Binder variants against the alpha-soluble NSF attachment protein of Schistosoma haematobium

Target, alpha-soluble NSF attachment protein: MDENEKKARELIAEAQKKNKKGFFSFGLGSFFTFHFSSDKTDEVISLYEKAGNCFKMAHNWTEAGNAFLEAANLSLSQKSKHDAATHYVNASLVFKKDDPKKSIQCLTKAIEIYTEMGRFTIAAKHHMTIAEICEKDLVDIEQAIRHYEQAADYYKGEESSSSAMKCQLAVAQLASQLGQCDKAANLFEEV
Starting binder, a 63-residue minibinder and the first running best: MKKIKKLEKTAKRLKRKLKRAEENGSSKEKIEIIQEFLEVALQMLIQAKIKKAKKKRRKKKNN

Co-folded model of the target and the binder:
């Protein structure tokens, strides 16, 4: 048994136990119990994050992703948007190894959060990552084009014309592969 | 047929744009982006010419 995997499973078990106990303490006094449950939720998030890192060191990509996803979902329920987005991105990175579709789902969640926060440059970056996964891992060229186009729109709105042009180039390259000559021609006019 | 002529005009325009960018001292990044757009247009032009030649061979064979 991998020592890192054993430690990760112990951290998961501890996180699950603490999450349940924090929930059951509501019966002693709503003011104090509620505040302690919030503090215990932060501890539970930390345990899931540590477990995710241990699974990553063990090259158990799926379980690493699941642990980071639990940390992300709990962070989001606490309205800690930045932390939630970070955990979704961490989950996406490890899921990419074994489950590209789940990686895209995590990145989509991160994009929603960054967009709500007004962080459009970061959202554009993650759209480009999704496009690369679609292109290279899923071989879904039409979906890749849609994400590169969304990234270009975000970069244009942020007046980052160099980055927008790189995305448009990617669209032109992929449209050429699909034989979509009108789409590529329109992009040539914009350059 | 219009496709090939349109791509030829586009490639010619991009070549002129690339030359102006080099003469104007544009950034290396901008010059590289224009070069890559030109390469895409030229690749599309080559593919269109190959497809046209294949259609002529197929029509000749069927007739």
């Amino acid at each position: 048994m991998d020592e890192n995997e054993k430690k990760a499973r112990e951290l998961i078990a501890e996180a699950q136990k603490k999450n349940k106990k924090g929930f059951f303490s509501f019966g002693l006094g709503s003011f104090f119990t509620f505040h302690f449950s919030s503090d215990k939720t932060d501890e539970v998030i930390s345990l899931y994050e540590k477990a995710g890192n241990c699974f990553k060191m063990a090259h158990n990509w799926t379980e690493a992703g699941n642990a980071f996803l639990e940390a992300a979902n709990l962070s989001l329920s606490q309205k800690s948007k930045h932390d939630a987005a970070t955990h979704y991105v961490n989950a996406s990175l490890v899921f990419k190894k074994d489950d590209p579709k789940k990686s895209i789902q995590c990145l989509t969640k991160a994009i929603e959060i960054y967009t709500e926060m007004g962080r459009f440059t970061i959202a554009a970056k993650h759209h480009m990552t999704i496009a690369e996964i679609c292109e290279k891992d899923l071989v879904d060229i039409e979906q890749a084009i849609r994400h590169y186009e969304q990234a270009a729109d975000y970069y244009k709105g942020e007046e980052s014309s160099s980055s927008a042009m790189k995305c448009q180039l990617a669209v032109a390259q992929l449209a050429s592969q699909l034989g979509q000559c009108d789409k590529a021609a329109n992009l040539f006019e914009e350059v | 047929m219009k496709k090939i002529k349109k791509l030829e005009k586009t490639a010619k325009r991009l070549k002129r744009k690339l030359k102006r960018a080099e003469e104007n001292g544009s950034s290396k990044e901008k010059i590289e982006i224009i070069q890559e757009f030109l390469e895409v247009a030229l690749q599309m032009l080559i593919q269109a010419k190959i497809k046209k030649a294949k259609k002529k061979r197929r029509k000749k064979k069927n007739n």

The structures and the effects on binding given here are all computed, best read as reasonable guesses from a structure prediction model, and none has been measured.

Shown here is this binder carrying p.Leu14Glu/p.Glu29Asp, which is predicted to underperform the running best in binding the target. Leu14 lay in the binder's first helix, with only slight contact to target Phe188. Glu29, near the start of the second helix, formed a salt bridge (a pairing of opposite charges) with target Lys166 and a hydrogen bond with target Ser162. The model could not place the double variant on the target with any confidence, so there were no new contacts to compare. One possible reason is that Glu14 put a charge where a greasy side chain had faced the nonpolar ring of Phe188. Asp29 kept the negative charge on a shorter side chain, and the pair does not show which change did the harm. The starting binder remained the running best.

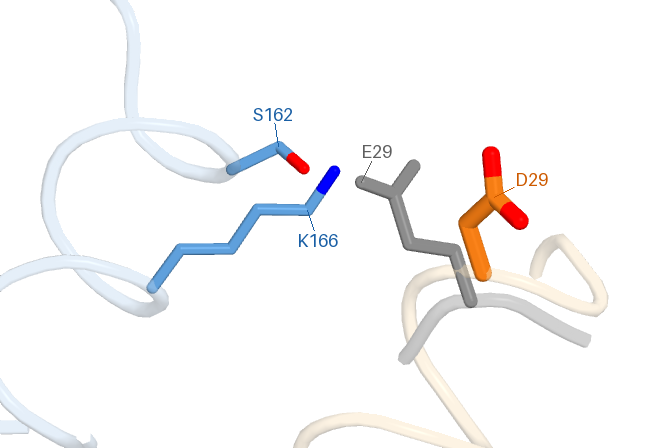
Close-up of p.Glu29Asp with target residues Ser162 and Lys166, the old side chain in gray, the new one in orange and the target in blue. In every panel, a dashed line is a polar contact in that particular model; the text counts only contacts that most of the models share.

According to the structural model, p.Lys6Phe/p.Met44Ser decreases binding to the target. Lys6, in helix 1, had only grazed target Ala185. Met44, in helix 2, was much more involved, packing against target Ser176, Cys181, Ala184 and Phe188. Once again the model gave no trustworthy placement for the variant, so what replaced those contacts is unknown. Serine is small and polar, and it probably could not fill the space that methionine had filled among these mostly nonpolar neighbors. Phe6 also removed a positive charge from the surface, and its share of the loss cannot be separated out. The running best was unchanged.

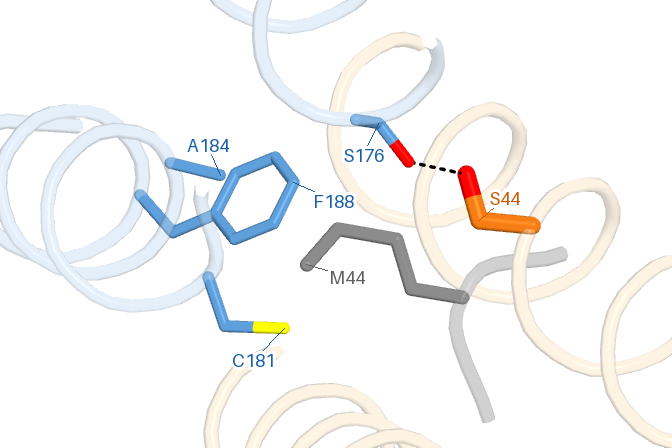
Close-up of p.Met44Ser with target residues Ser176, Cys181, Ala184 and Phe188.

The p.Glu36Gln/p.Phe37Tyr change seems to do nothing to predicted binding. Both positions are in helix 2. Glu36 packed against target Leu169, and Gln36 did the same without the charge. Phe37 sat at the center of the interface, against target Gln168, Leu169, Ala172, Phe188 and Val191. Tyr37 held on to Leu169, Phe188 and Val191, gave up its packing on Gln168 and Ala172, and gained hydrogen bonds to the backbone of target Met165 and Leu169. The new polar contacts may have offset the lost packing, since tyrosine keeps the aromatic ring and adds a hydroxyl. The variant was not carried forward.

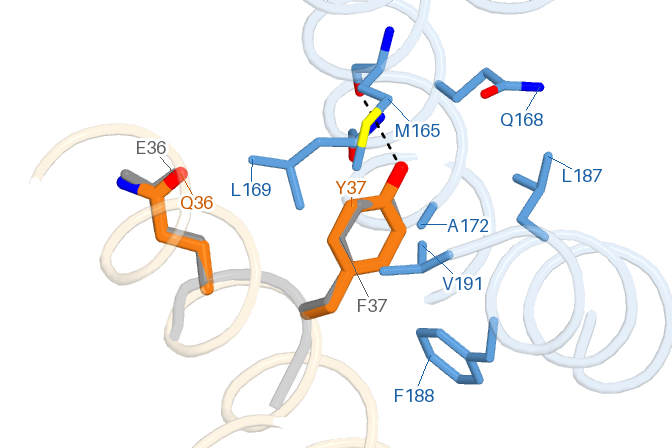
Close-up of p.Glu36Gln/p.Phe37Tyr with target residues Met165, Gln168, Leu169, Ala172, Leu187, Phe188 and Val191.

Variant p.Val40Leu -> predicted affinity gain. Val40, in the middle of helix 2, packed on target Ala172, Gln173 and Phe188, and Leu40 packed on the same three residues. Elsewhere, Glu29 lost its hydrogen bond to target Ser162, and Phe37 no longer packed on Ala172. The contact list therefore does not show an obvious source for the improvement. A likely one is that leucine, slightly larger and just as nonpolar, fills the space beside Ala172 and Phe188 more fully. This was a single change, so the predicted gain belongs to it alone. The Leu40 binder became the running best.

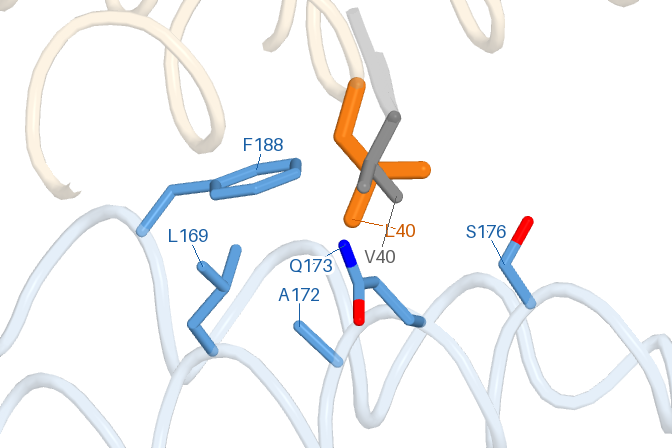
Close-up of p.Val40Leu with target residues Leu169, Ala172, Gln173, Ser176 and Phe188.

When p.Glu36Asp is introduced into the running best, predicted binding to the target holds steady. Glu36 rested against target Leu169, and the shorter Asp36 did too. The charge was the same and no other contact was reported to change, which fits the level result. Since Leu169 is nonpolar, it offers a carboxylate no charged partner, and that may be why the length of this acid mattered so little. Glu36 was kept.

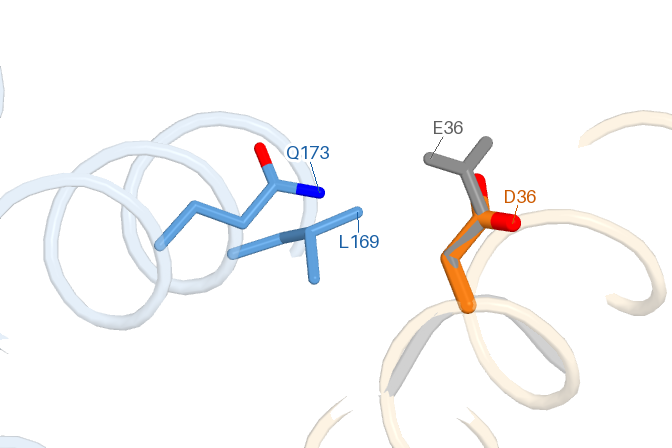
Close-up of p.Glu36Asp with target residues Leu169 and Gln173.

Shown here is this binder carrying p.Lys6Arg/p.Lys30Tyr, which is predicted to outperform the running best in binding the target. Lys6 had brushed target Asn186 and little else. Arg6 formed salt bridges with target Asp182 and Glu189, a hydrogen bond with Asn186 and packing against Ala185. At the other end of the interface, in helix 2, Lys30 had barely reached target Met165, whereas Tyr30 packed against it. Arg13 also gained a hydrogen bond to the backbone of target Glu189, and Glu29 regained the one to Ser162. A positive side chain between two acids and an aromatic ring against methionine are both sensible matches, but the two changes arrived together and the gain cannot be divided between them. Both were carried forward.

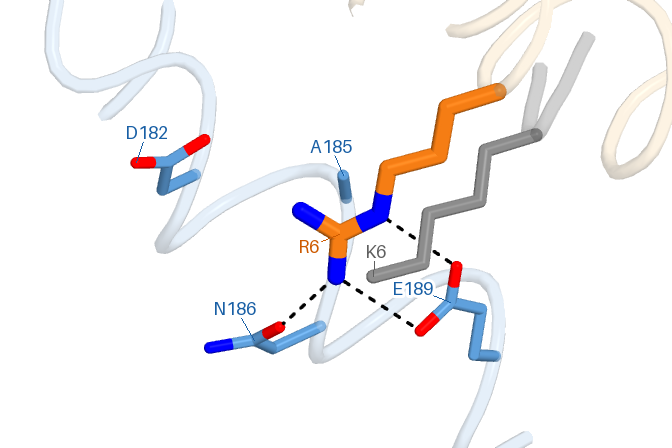
Close-up of p.Lys6Arg with target residues Asp182, Ala185, Asn186 and Glu189.

According to the structural model, p.Glu29Ala leaves binding to the target unaffected. Glu29 had its full set of contacts in this background: the salt bridge and packing with target Lys166, and the hydrogen bond with target Ser162. Ala29, small and uncharged, made no lasting contact with the target at all. Losing a salt bridge without a predicted penalty suggests that this one, near the end of the helix, contributed little overall. A contact seen in a model is not always one that binding depends on. The running best kept Glu29.

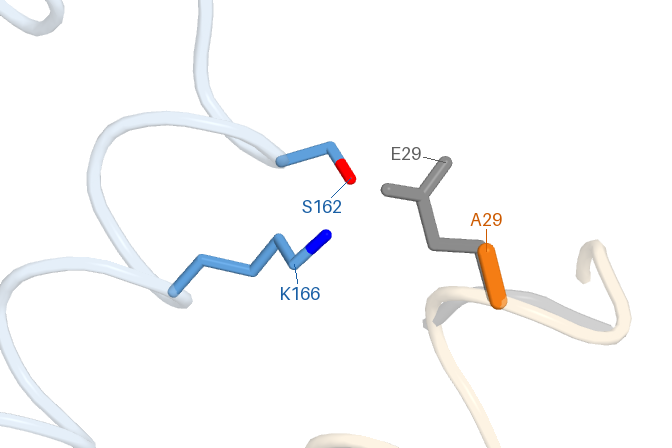
Close-up of p.Glu29Ala with target residues Ser162 and Lys166.

The p.Tyr30Phe/p.Phe37Ile change seems to hurt predicted binding. Phe30 still packed on target Met165, as Tyr30 had. Ile37 kept target Leu169, Phe188 and Val191 but no longer packed on Gln168. Other contacts went as well: Arg6 with Ala185, Arg13 with Glu189, and the hydrogen bond between Glu29 and Ser162. Isoleucine is nonpolar but has no flat ring, so it may cover this central patch less well than phenylalanine. The loss of the tyrosine hydroxyl at position 30 could also have contributed, and this pair does not settle the matter. Tyr30 and Phe37 stayed.

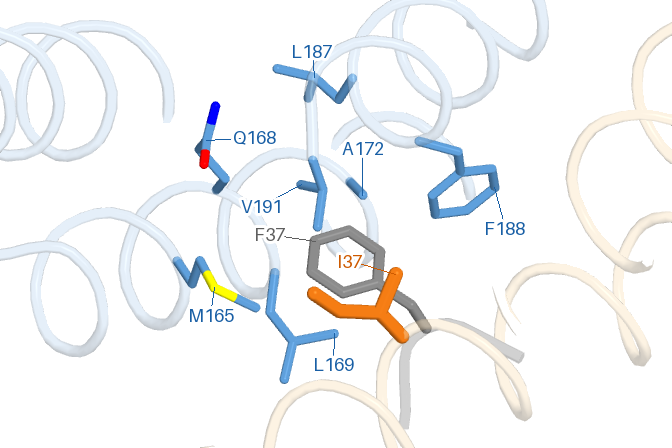
Close-up of p.Phe37Ile with target residues Met165, Gln168, Leu169, Ala172, Leu187, Phe188 and Val191.

Variant p.Lys2Pro -> predicted affinity gain. Lys2, in the loop before helix 1, had no steady contact with the target. Pro2 packed against target Cys181, Asp182 and Ala185. Its neighbor Met1 also came to rest on Cys181, Glu36 gained a hydrogen bond to Gln173, and Phe37 reached Leu187. Against that, Arg6 lost its packing on Ala185 and Met44 its packing on Ser176. The likely reason for the gain is that a compact nonpolar residue could settle against Cys181 and Ala185, where a long charged one had found no partner. Pro2 joined the running best.

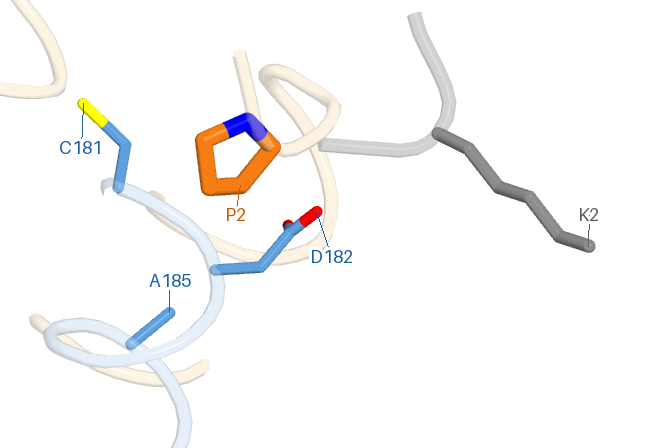
Close-up of p.Lys2Pro, with the old binder laid onto the new pose, and target residues Cys181, Asp182 and Ala185.

When p.Arg6Gln is introduced into the running best, predicted binding to the target declines. Arg6 held salt bridges with target Asp182 and Glu189 and a hydrogen bond with Asn186. Gln6 had none of these and only skimmed Ala185. The hydrogen bond from Arg13 to the backbone of Glu189 disappeared too, as did the packing of Phe37 on Leu187. Glutamine is polar but uncharged, so it cannot form a salt bridge with either acid, which probably accounts for much of the decline. Arg6 was retained.

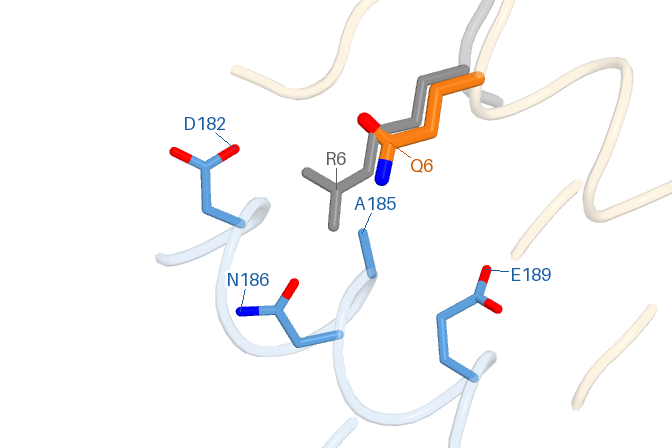
Close-up of p.Arg6Gln with target residues Asp182, Ala185, Asn186 and Glu189.

Shown here is this binder carrying p.Glu29Asp, which is predicted to match the running best in binding the target. With Pro2 in place, Glu29 had only a light touch on target Ser162, and Asp29 made no steady contact. Little was there to lose, which fits the result. The same substitution had appeared earlier beside p.Leu14Glu in a variant that fared worse, so Glu14 now looks the likelier cause of that decline, although the background had changed in between. Glu29 remained in the running best.

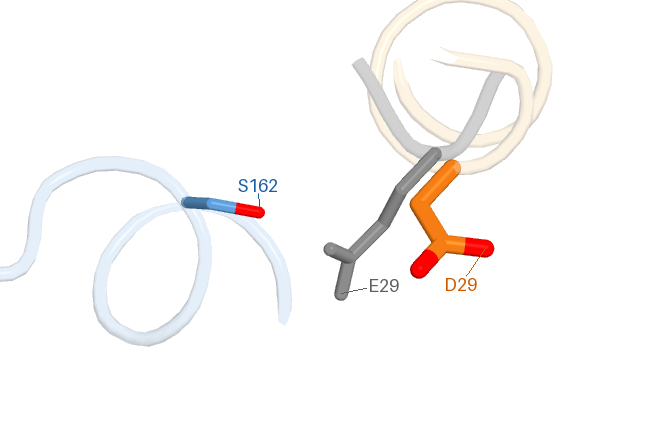
Close-up of p.Glu29Asp with target residue Ser162.

According to the structural model, p.Ile33Phe decreases binding to the target. Ile33, in helix 2, packed on target Met165 and Lys166, and so did Phe33. The differences appeared elsewhere: Met1 and Pro2 both lost Cys181, and Pro2 also lost Asp182, while Arg6 regained Ala185 and Met44 regained Ser176. The bulkier ring may have shifted the binder slightly and loosened its far end, though the contacts alone do not prove that. Ile33 was kept.

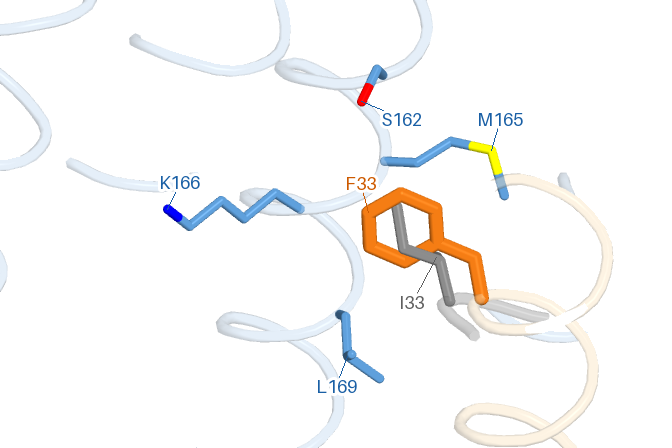
Close-up of p.Ile33Phe with target residues Ser162, Met165, Lys166 and Leu169.

The p.Thr10Val/p.Glu36Gly change seems to help predicted binding. Thr10, in helix 1, packed on target Phe188, and Val10 packed on both Phe188 and Glu189. Glu36 had packed on target Leu169 and hydrogen-bonded to Gln173, while Gly36, with no side chain to offer, hardly met Leu169. Ile34 also lost its contact with Met165. Valine is about the size of threonine but fully nonpolar, which suits the ring of Phe188. Glycine usually makes a helix more flexible, so its part in the gain is harder to explain, and neither change was tried alone. Both entered the running best.

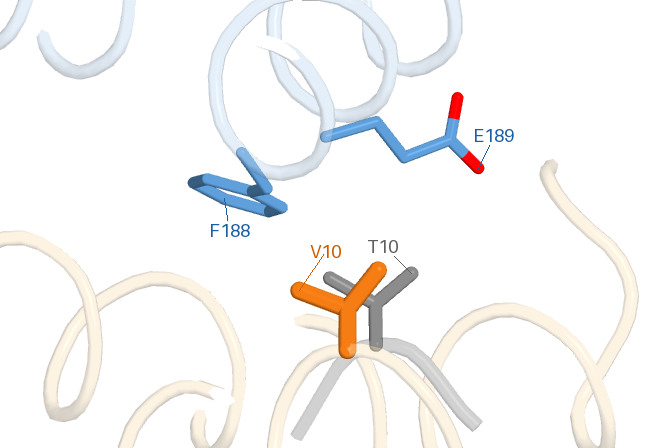
Close-up of p.Thr10Val with target residues Phe188 and Glu189.

Variant p.Ala41Glu/p.Met44Ile -> predicted affinity parity. Ala41 packed on target Phe188, and Glu41 did as well. Met44 packed on target Cys181, Ala184 and Phe188, of which Ile44 kept Cys181 and Phe188. Phe37 lost its contact with Leu187. Isoleucine is still bulky and nonpolar, which may be why most of the packing survived. A small cost from one change could be hidden by a benefit from the other. Neither was adopted.

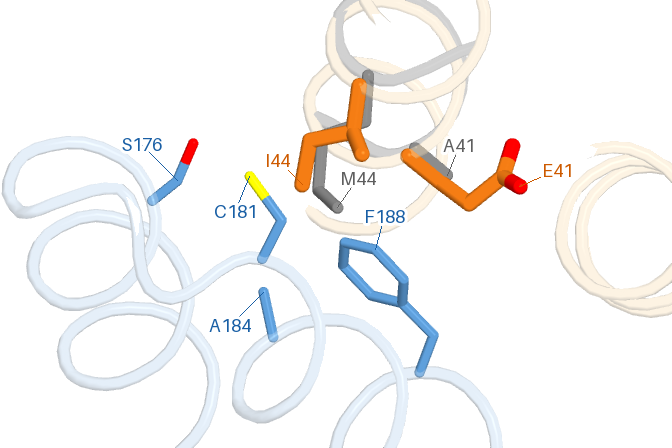
Close-up of p.Ala41Glu/p.Met44Ile with target residues Ser176, Cys181, Ala184 and Phe188.

When p.Lys12Arg/p.Asn62Pro is introduced into the running best, predicted binding to the target holds steady. Lys12, in helix 1, and Asn62, near the end of helix 2, had no steady contact with the target, and neither did their replacements. Arg12 also kept the positive charge of lysine. With nothing altered at the interface, a level result is unsurprising. The running best did not change.

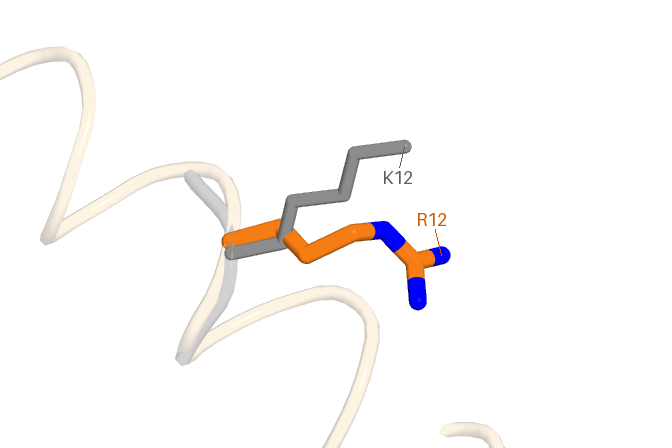
Close-up of p.Lys12Arg, with no target residue close enough to be drawn.

The overall best is therefore the binder carrying p.Lys2Pro/p.Lys6Arg/p.Thr10Val/p.Lys30Tyr/p.Glu36Gly/p.Val40Leu, predicted to bind far better than the starting design.

Final binder: MPKIKRLEKVAKRLKRKLKRAEENGSSKEYIEIIQGFLELALQMLIQAKIKKAKKKRRKKKNN

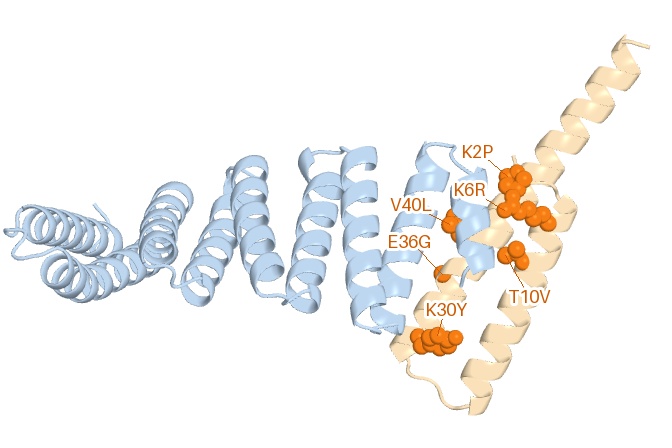
The whole final complex, with the target in pale blue, the binder in pale orange and the side chains that differ from the start as orange spheres.

What the predictions favor is a nonpolar face on helix 2 set against target Met165, Leu169, Ala172 and Phe188, with a positive charge on helix 1 facing the target's acids. Position 40 favored leucine over valine, and position 33 favored isoleucine over phenylalanine, so more bulk is not always better. Position 37 seems to want an aromatic ring: tyrosine held level beside a second change, while isoleucine was part of a losing pair. Position 44 probably needs a sizable nonpolar side chain, as isoleucine was tolerated in company and serine was not.

Position 6 calls for arginine, which can pair with target Asp182 and Glu189; glutamine lost ground there, and phenylalanine was part of a failed pair. A compact nonpolar residue suits position 2, beside Cys181 and Ala185. Tyrosine at 30 and valine at 10 look favorable, but each arrived with another change. Position 29 tolerated alanine and aspartate, so its salt bridge appears dispensable. Position 36 was also forgiving. The things to avoid are small polar residues in the nonpolar patch, loss of the charge at position 6 and, more tentatively, an acid at position 14.